Scientist: The target is a universal stress protein from an unclassified Haladaptatus, or possibly one domain of it: MYDDVLIPTDGTDAVEAAIEHGFGLARTYDATVHALYVVDETESGAEIVDTGAGSDTRTRYESDGRDALDALVEEGDRRDVPVSTTLVEGTPHKLIAEYAAEYDVDVIVMGTHGRSGLSRFLSGSVTERVIRTTDVPVFAVQR

The starting minibinder is: MISISFVKDDDGYFRLSIRLPVDGDVDNIDIFLPKKTNEKEAIRQARFLLRAIANNHGLEDLRRVEFKLDGDDLEVVLRN

Computed backbone of the complex, before any changes:
Amino acid sequence: MYDDVLIPTDGTDAVEAAIEHGFGLARTYDATVHALYVVDETESGAEIVDTGAGSDTRTRYESDGRDALDALVEEGDRRDVPVSTTLVEGTPHKLIAEYAAEYDVDVIVMGTHGRSGLSRFLSGSVTERVIRTTDVPVFAVQR
Amino acid sequence: MISISFVKDDDGYFRLSIRLPVDGDVDNIDIFLPKKTNEKEAIRQARFLLRAIANNHGLEDLRRVEFKLDGDDLEVVLRN
Repeated sequence: MYDDVLIPTDGTDAVEAAIEHGFGLARTYDATVHALYVVDETESGAEIVDTGAGSDTRTRYESDGRDALDALVEEGDRRDVPVSTTLVEGTPHKLIAEYAAEYDVDVIVMGTHGRSGLSRFLSGSVTERVIRTTDVPVFAVQR
Repeated sequence: MISISFVKDDDGYFRLSIRLPVDGDVDNIDIFLPKKTNEKEAIRQARFLLRAIANNHGLEDLRRVEFKLDGDDLEVVLRN
């Protein structure tokens, strides 16, 4: 039985199908969706957070992350599915696998490429690394 | 047209693959089961997940899918 569904999002159209399928799964099993956004520290300029340039970049990534997570909250409201949101900074594949283990997530639903062919941090290599390091099923969804 | 396959890949992962038409588009769904998953458990999980997808998309035929072993390959069979 699935009680907890993890949907990592990077705010790009690459995750649209994964969101649809992940919420469909959660609705079927009366599960909670865990929405996770990772601020990739190599892209966010985390090493210079105290400077004006680093601070501006980090604030934009955090704002983008909040917007991406809000989209999943809205989907949960539409489908009557509880949603828990988390925004963290670090290495995406590590944080996804660590989250799944820490919160006893039952399944991970990931989008890899959208119609544009681009993603922010949910590349095929991130997905492959998650598959190899987790003990739960992983959906790799591509539209 | 819906396309379903269920195989153990070269890296040793059981994988359920579905090509699913959705609103004038096609979703390609690959479900990778944990590497430690044995064949019996893999079939059980694949059937469970297919029923969920069938339910969410109104696809009655996916609920009647059987999995049979033919050598090392898992055969997907629709029950009539």

Colleague: All the structures and binding changes here are a computational model's predictions, not observations.

Scientist: What happens if the binder takes L to N at position 20 and N to D at position 56? L20 grazes the target's H21, while N56, on the binder's helix, rests against the target's G24 and hydrogen-bonds to its backbone and to T28.

Colleague: That mutant is predicted to be deleterious, so the starting design remains the parent sequence. N20 has no stable contact, and D56 stays against G24 but loses its hydrogen bonds. Aspartate lacks asparagine's donor group, which may explain the loss.

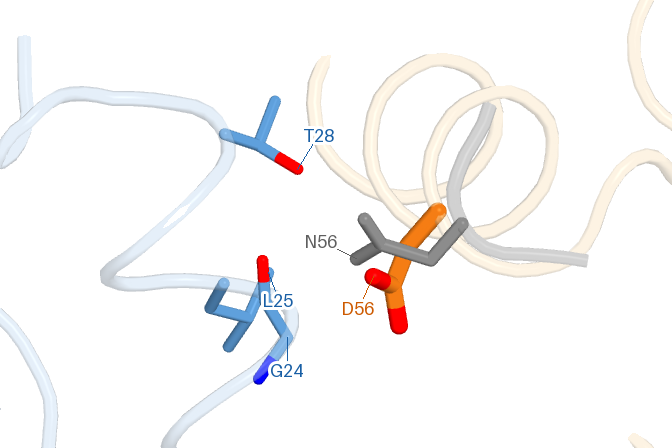
N to D at position 56, with the old side chain gray, the new one orange and the target's G24, L25 and T28 blue. Only one of the repeated predictions is pictured each time, with dashes for its possible hydrogen bonds; the text goes by what most predictions agree on, which may be fewer bonds.

Scientist: How about D to Y at position 11 with F to Y at position 32? The loop residue D11 forms a salt bridge with the target's R132. F32, on the binder's third strand, leans on the target's I131 and pairs backbones with V138.

Colleague: The pair is predicted to be neutral and is not kept. Y11 only brushes R132, while Y32 preserves the old contacts. That salt bridge appears dispensable.

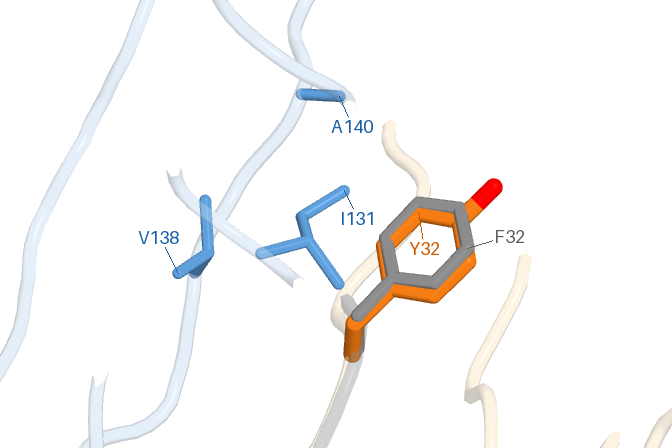
F to Y at position 32, with the target's I131, V138 and A140.

Scientist: Take D to E at position 27 and I to P at position 31, both on that strand. D27 hydrogen-bonds to the target's H21 and forms a salt bridge with R143, though it lies near the like-charged E20. I31 sits against the target's F139.

Colleague: This is predicted to be strongly deleterious, and the model cannot place the binder with confidence. Proline lacks a backbone NH and fits strands poorly, so it plausibly disrupts the pairing with the target, though E27 could contribute too.

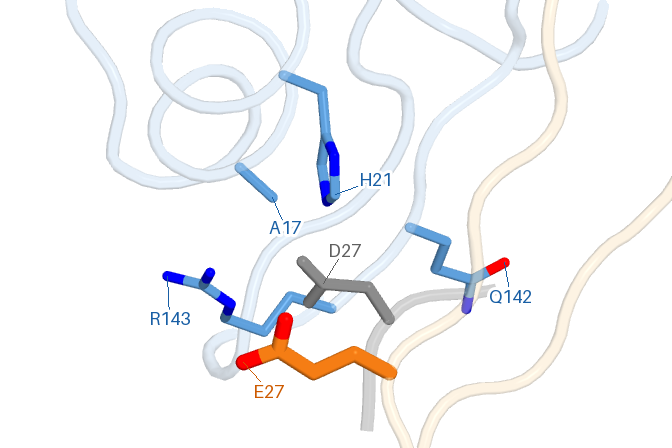
D to E at position 27, laid onto the parent's pose, with the target's A17, H21, Q142 and R143.

Scientist: And L to D at position 20 with L to F at position 33? L20 skims the target's H21, and L33, on the pairing strand, lies against P137.

Colleague: The prediction is that they are harmless, without improving on the parent sequence. D20 has no lasting contact and F33 still meets P137, so a larger hydrophobic group seems to fit there.

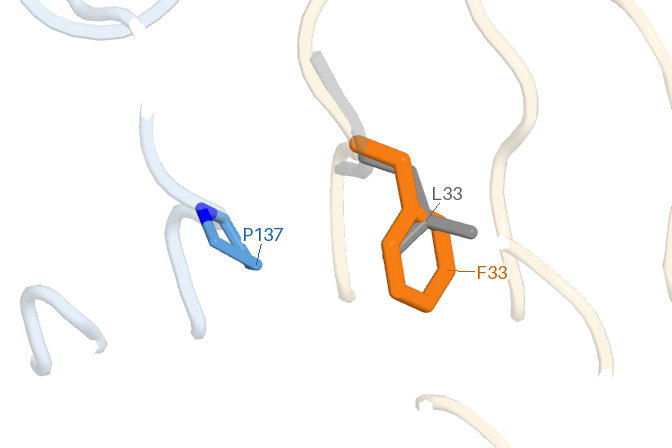
L to F at position 33, beside the target's P137.

Scientist: Consider D to E at position 25 and D to I at position 27. Early in the pairing strand, D25 forms a salt bridge with the target's R115 and touches R143, while D27 engages H21 and R143.

Colleague: Together they are predicted to be harmful. E25 merely grazes R143, and I27 only brushes the target's H21, V141, Q142 and R143. The polar links probably go without enough packing to replace them.

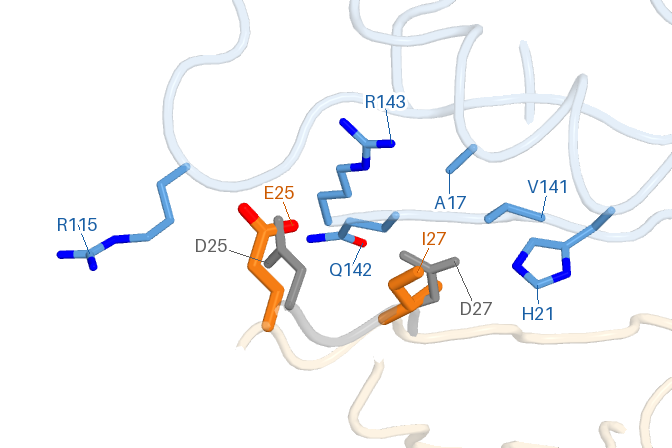
D to I at position 27 and D to E at position 25, with the target's H21, R115, V141 and R143.

Scientist: What about V to I at position 26 with F to Y at position 32? V26 is in faint contact with the target's Q142 and R143, and F32 meets I131 and V138.

Colleague: A neutral result is predicted, so the parent sequence stands. Both new residues behave like the old ones. Tyrosine's extra hydroxyl again seems to add little.

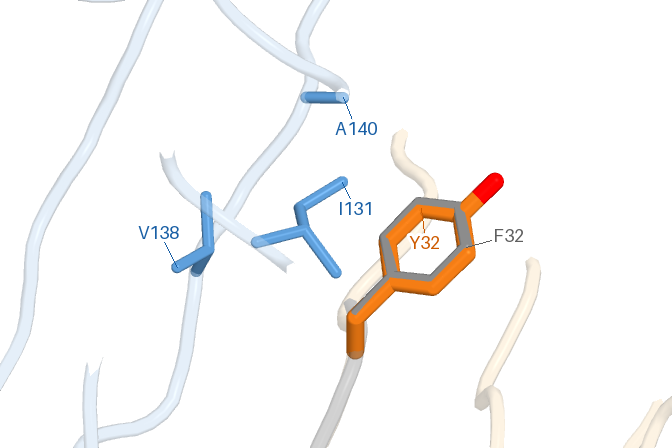
F to Y at position 32, near the target's I131, V138 and A140.

Scientist: Suppose we combine D to Y at position 11 with Q to L at position 45. D11 has its salt bridge to the target's R132, and the helix residue Q45 lightly touches Y2 and P137.

Colleague: That is predicted to be harmless, but no gain. Y11 has no consistent partner, and L45 just skims the target's Y2. Neither position seems to bear much load.

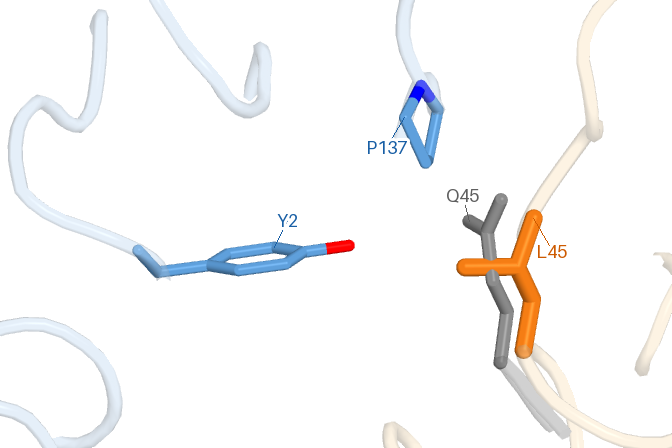
Q to L at position 45, with the target's Y2 and P137.

Scientist: How does D to E at position 25 fare with D to Y at position 27? These are the aspartates that meet the target's R115, H21 and R143.

Colleague: This mutant is predicted to be neutral and is not adopted. E25 retains the R115 salt bridge, and Y27 lies against the target's A17, H21, V141 and R143. Only position 27 differs from the isoleucine mutant, which suggests that a broad ring can make up for the lost polar links.

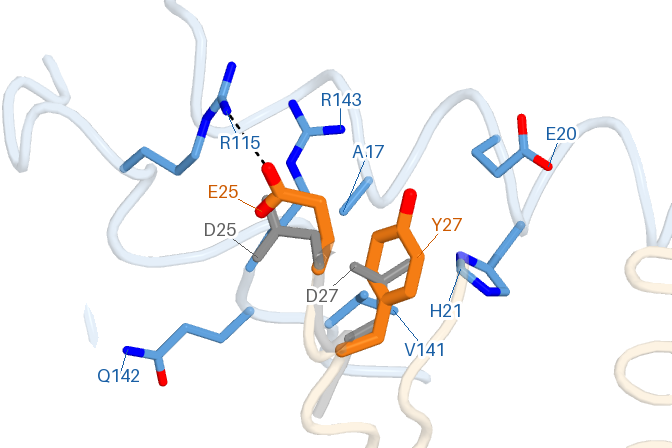
D to Y at position 27 and D to E at position 25, with the target's A17, H21, R115, V141 and R143.

Scientist: What of L to I at position 20 and I to R at position 29? L20 grazes the target's H21, and I29, in the pairing strand, nestles against H21, F139 and V141.

Colleague: The model predicts a strongly harmful effect. I20 has no stable contact. R29 keeps the old neighbors and adds hydrogen bonds to H21 and the Q142 backbone, but the binder's D27 loses its bond to H21 and its Y13 leaves the target's I131. Burying a charge in a largely hydrophobic patch may cost more than the new bonds return.

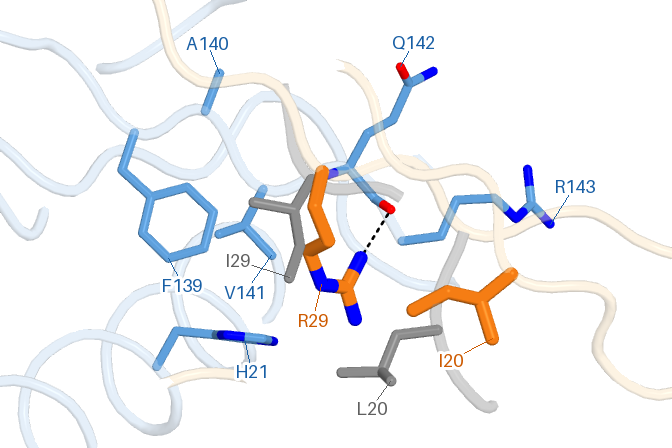
I to R at position 29 and L to I at position 20, with the target's H21, F139, V141 and Q142.

Scientist: Take D to S at position 27 with L to M at position 49. D27 links to the target's H21 and R143, and L49, on the helix, contacts Y2 and F139.

Colleague: They are predicted to be deleterious. S27 still hydrogen-bonds to H21 but cannot form the salt bridge, and M49 trades the target's Y2 for P137 while keeping F139. Either loss could be responsible.

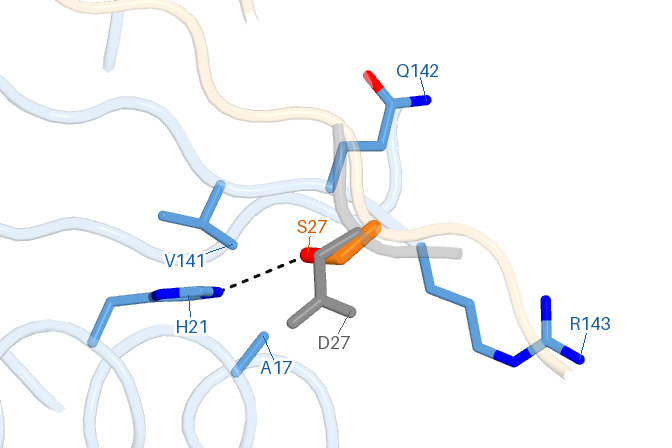
D to S at position 27, with the target's H21, Q142 and R143.

Scientist: And D to E at position 25 with D to V at position 27, replacing the partners of the target's R115, H21 and R143?

Colleague: That combination is predicted to be harmful. E25 hardly reaches R143, and V27 only skims H21, V141 and Q142. Like isoleucine, valine apparently offers neither aspartate's charge nor tyrosine's reach.

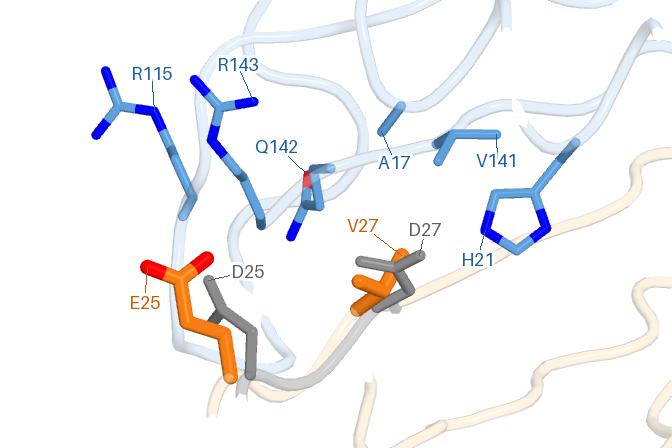
D to V at position 27 and D to E at position 25, with the target's H21, R115, V141 and R143.

Scientist: What about D to N at position 30 and L to R at position 33? D30 pairs backbones with the target's A140, and L33 rests on P137.

Colleague: The predicted effect is deleterious. Both contacts survive, and the binder's K36 even gains a salt bridge to the target's D135, so the contacts don't explain it. Both changes make the binder more positive, which might matter.

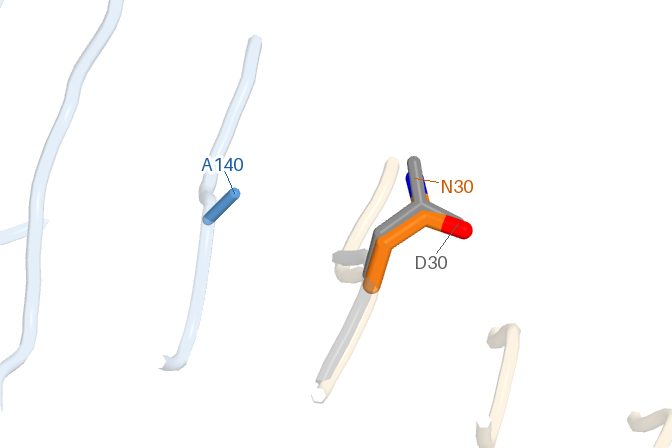
D to N at position 30, beside the target's A140.

Scientist: Consider V to A at position 26 and F to L at position 48. V26 brushes the target's Q142 and R143. F48, on the helix, lies against Y2 and Y29, with a backbone hydrogen bond to Y29.

Colleague: These are predicted to be neutral, leaving the parent sequence unchanged. A26 stays peripheral and L48 keeps the phenylalanine's contacts, so an aromatic ring seems unnecessary there.

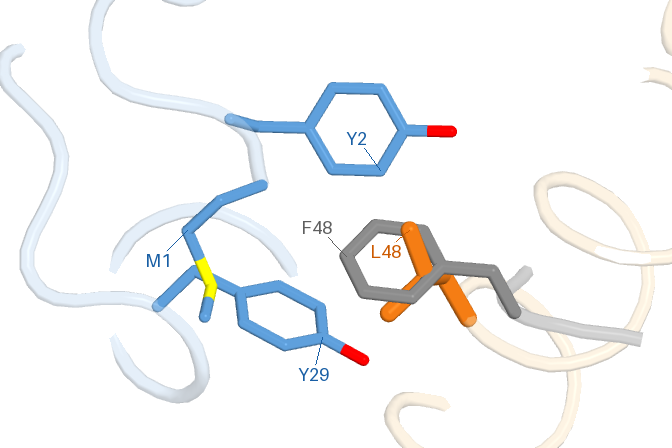
F to L at position 48, with the target's M1, Y2 and Y29.

Scientist: How about L to H at position 20 and A to Y at position 52? L20 skims the target's H21, and A52, on the helix, touches Y29.

Colleague: This mutant is predicted to be harmful. H20 finds no steady partner. Y52 hydrogen-bonds to the target's H21 and presses against G24, L25 and F139, but the binder's N56 no longer rests on G24. The bulky ring may wedge the two helices apart.

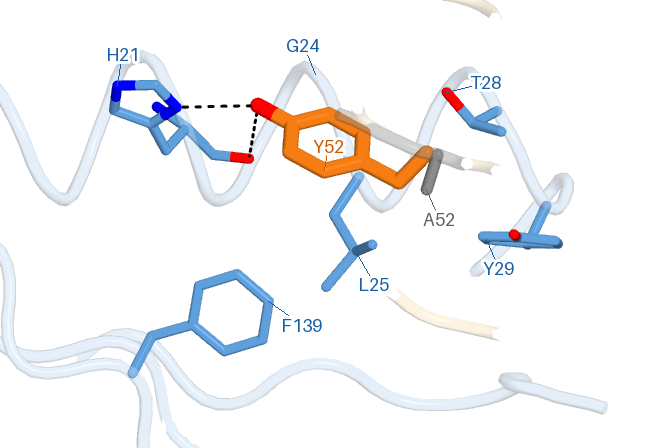
A to Y at position 52, with the target's H21, G24, L25, Y29 and F139.

Scientist: Suppose we pair D to A at position 27 with F to I at position 32. D27 engages the target's H21 and R143, and F32 meets I131 and V138.

Colleague: A deleterious outcome is predicted. I32 preserves the old contacts, whereas A27 only grazes the target's Q142. Losing the aspartate's interactions is the likelier cause.

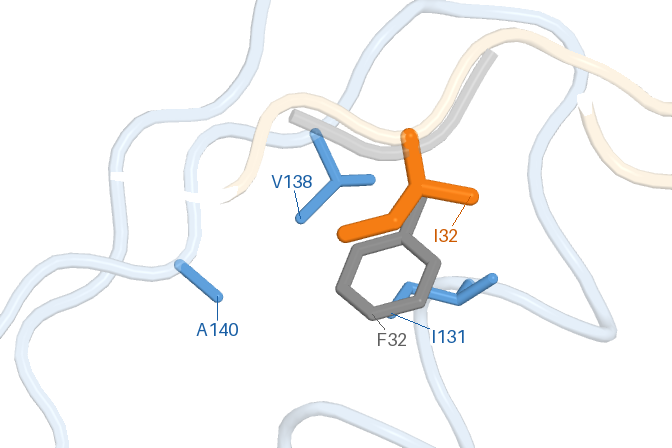
F to I at position 32, with the target's I131, V138 and A140.

Scientist: What about N to D at position 28 and L to I at position 49? N28 pairs backbones with the target's Q142, and L49 sits against Y2 and F139.

Colleague: The pair is predicted to be beneficial, and this mutant becomes the parent sequence. Both positions keep their contacts, and the binder's F48 now also reaches the target's M1. Neutral mutants gain that contact too, so it hardly explains the result. Added negative charge or a snugger fit could help, but neither change can be credited alone.

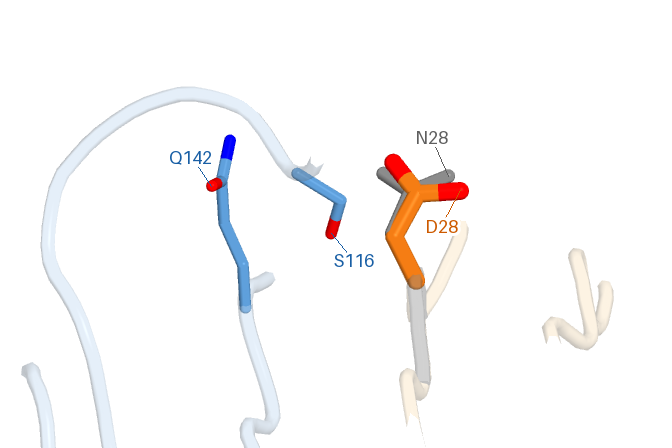
N to D at position 28, with the target's S116 and Q142.

Scientist: On that parent sequence, what do F to V at position 32 and F to L at position 48 do? F32 meets the target's I131 and V138, and F48 contacts M1, Y2 and Y29.

Colleague: They are predicted to be helpful, and both are kept. V32 and L48 retain those contacts. The binder's D27 gains the target's V141 and moves clear of E20, and I49 gains L25, although I29 leaves H21 and A52 leaves Y29. Valine suits strands, and smaller side chains may let the binder settle differently. L48 appears in an earlier neutral mutant, but in different company, so the credit remains shared.

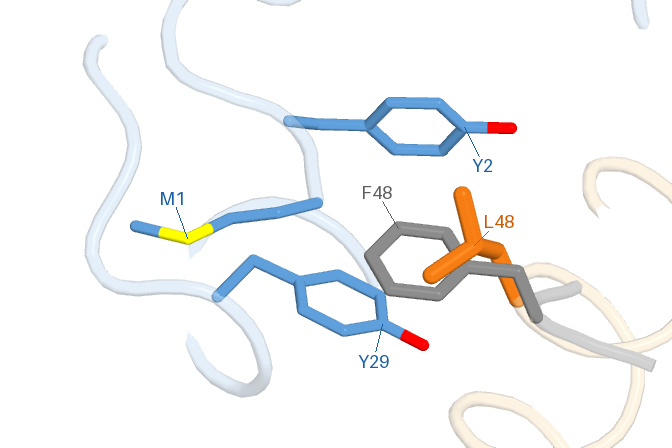
F to L at position 48, beside the target's M1, Y2 and Y29.

Scientist: Which design is best overall?

Colleague: That one, with D28, V32, L48 and I49. It is predicted to bind better than the start, with a confidently modelled interface: MISISFVKDDDGYFRLSIRLPVDGDVDDIDIVLPKKTNEKEAIRQARLILRAIANNHGLEDLRRVEFKLDGDDLEVVLRN

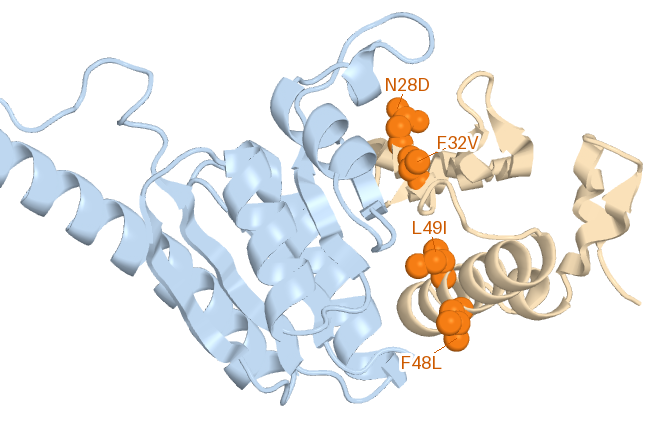
The final complex, with the target pale blue, the binder pale orange and the side chains that differ from the start as orange spheres.

Scientist: So what does this target want from a binder?

Colleague: The predictions favor a strand whose positions 28, 30 and 32 pair backbones with the target's Q142, A140 and V138. Hydrophobic side chains at binder positions 29, 31, 32 and 33 cover the target's V141, F139, I131 and P137. Position 27 suits aspartate, which reaches the target's H21 and R143, and tyrosine is tolerated.

On the binder's helix, they favor leucine at 48 and isoleucine at 49 against the target's Y2 and its neighbors, a small residue at 52, and asparagine at 56 for G24 and T28. Binder positions 11, 20 and 26 seem to matter little.

Since the changes come in pairs, the cautions are inferences: avoid proline in the pairing strand, arginine at 29 or 33, small or aliphatic replacements at 27, bulk at 52 and aspartate at 56. Extra contacts alone do not reliably improve predicted binding.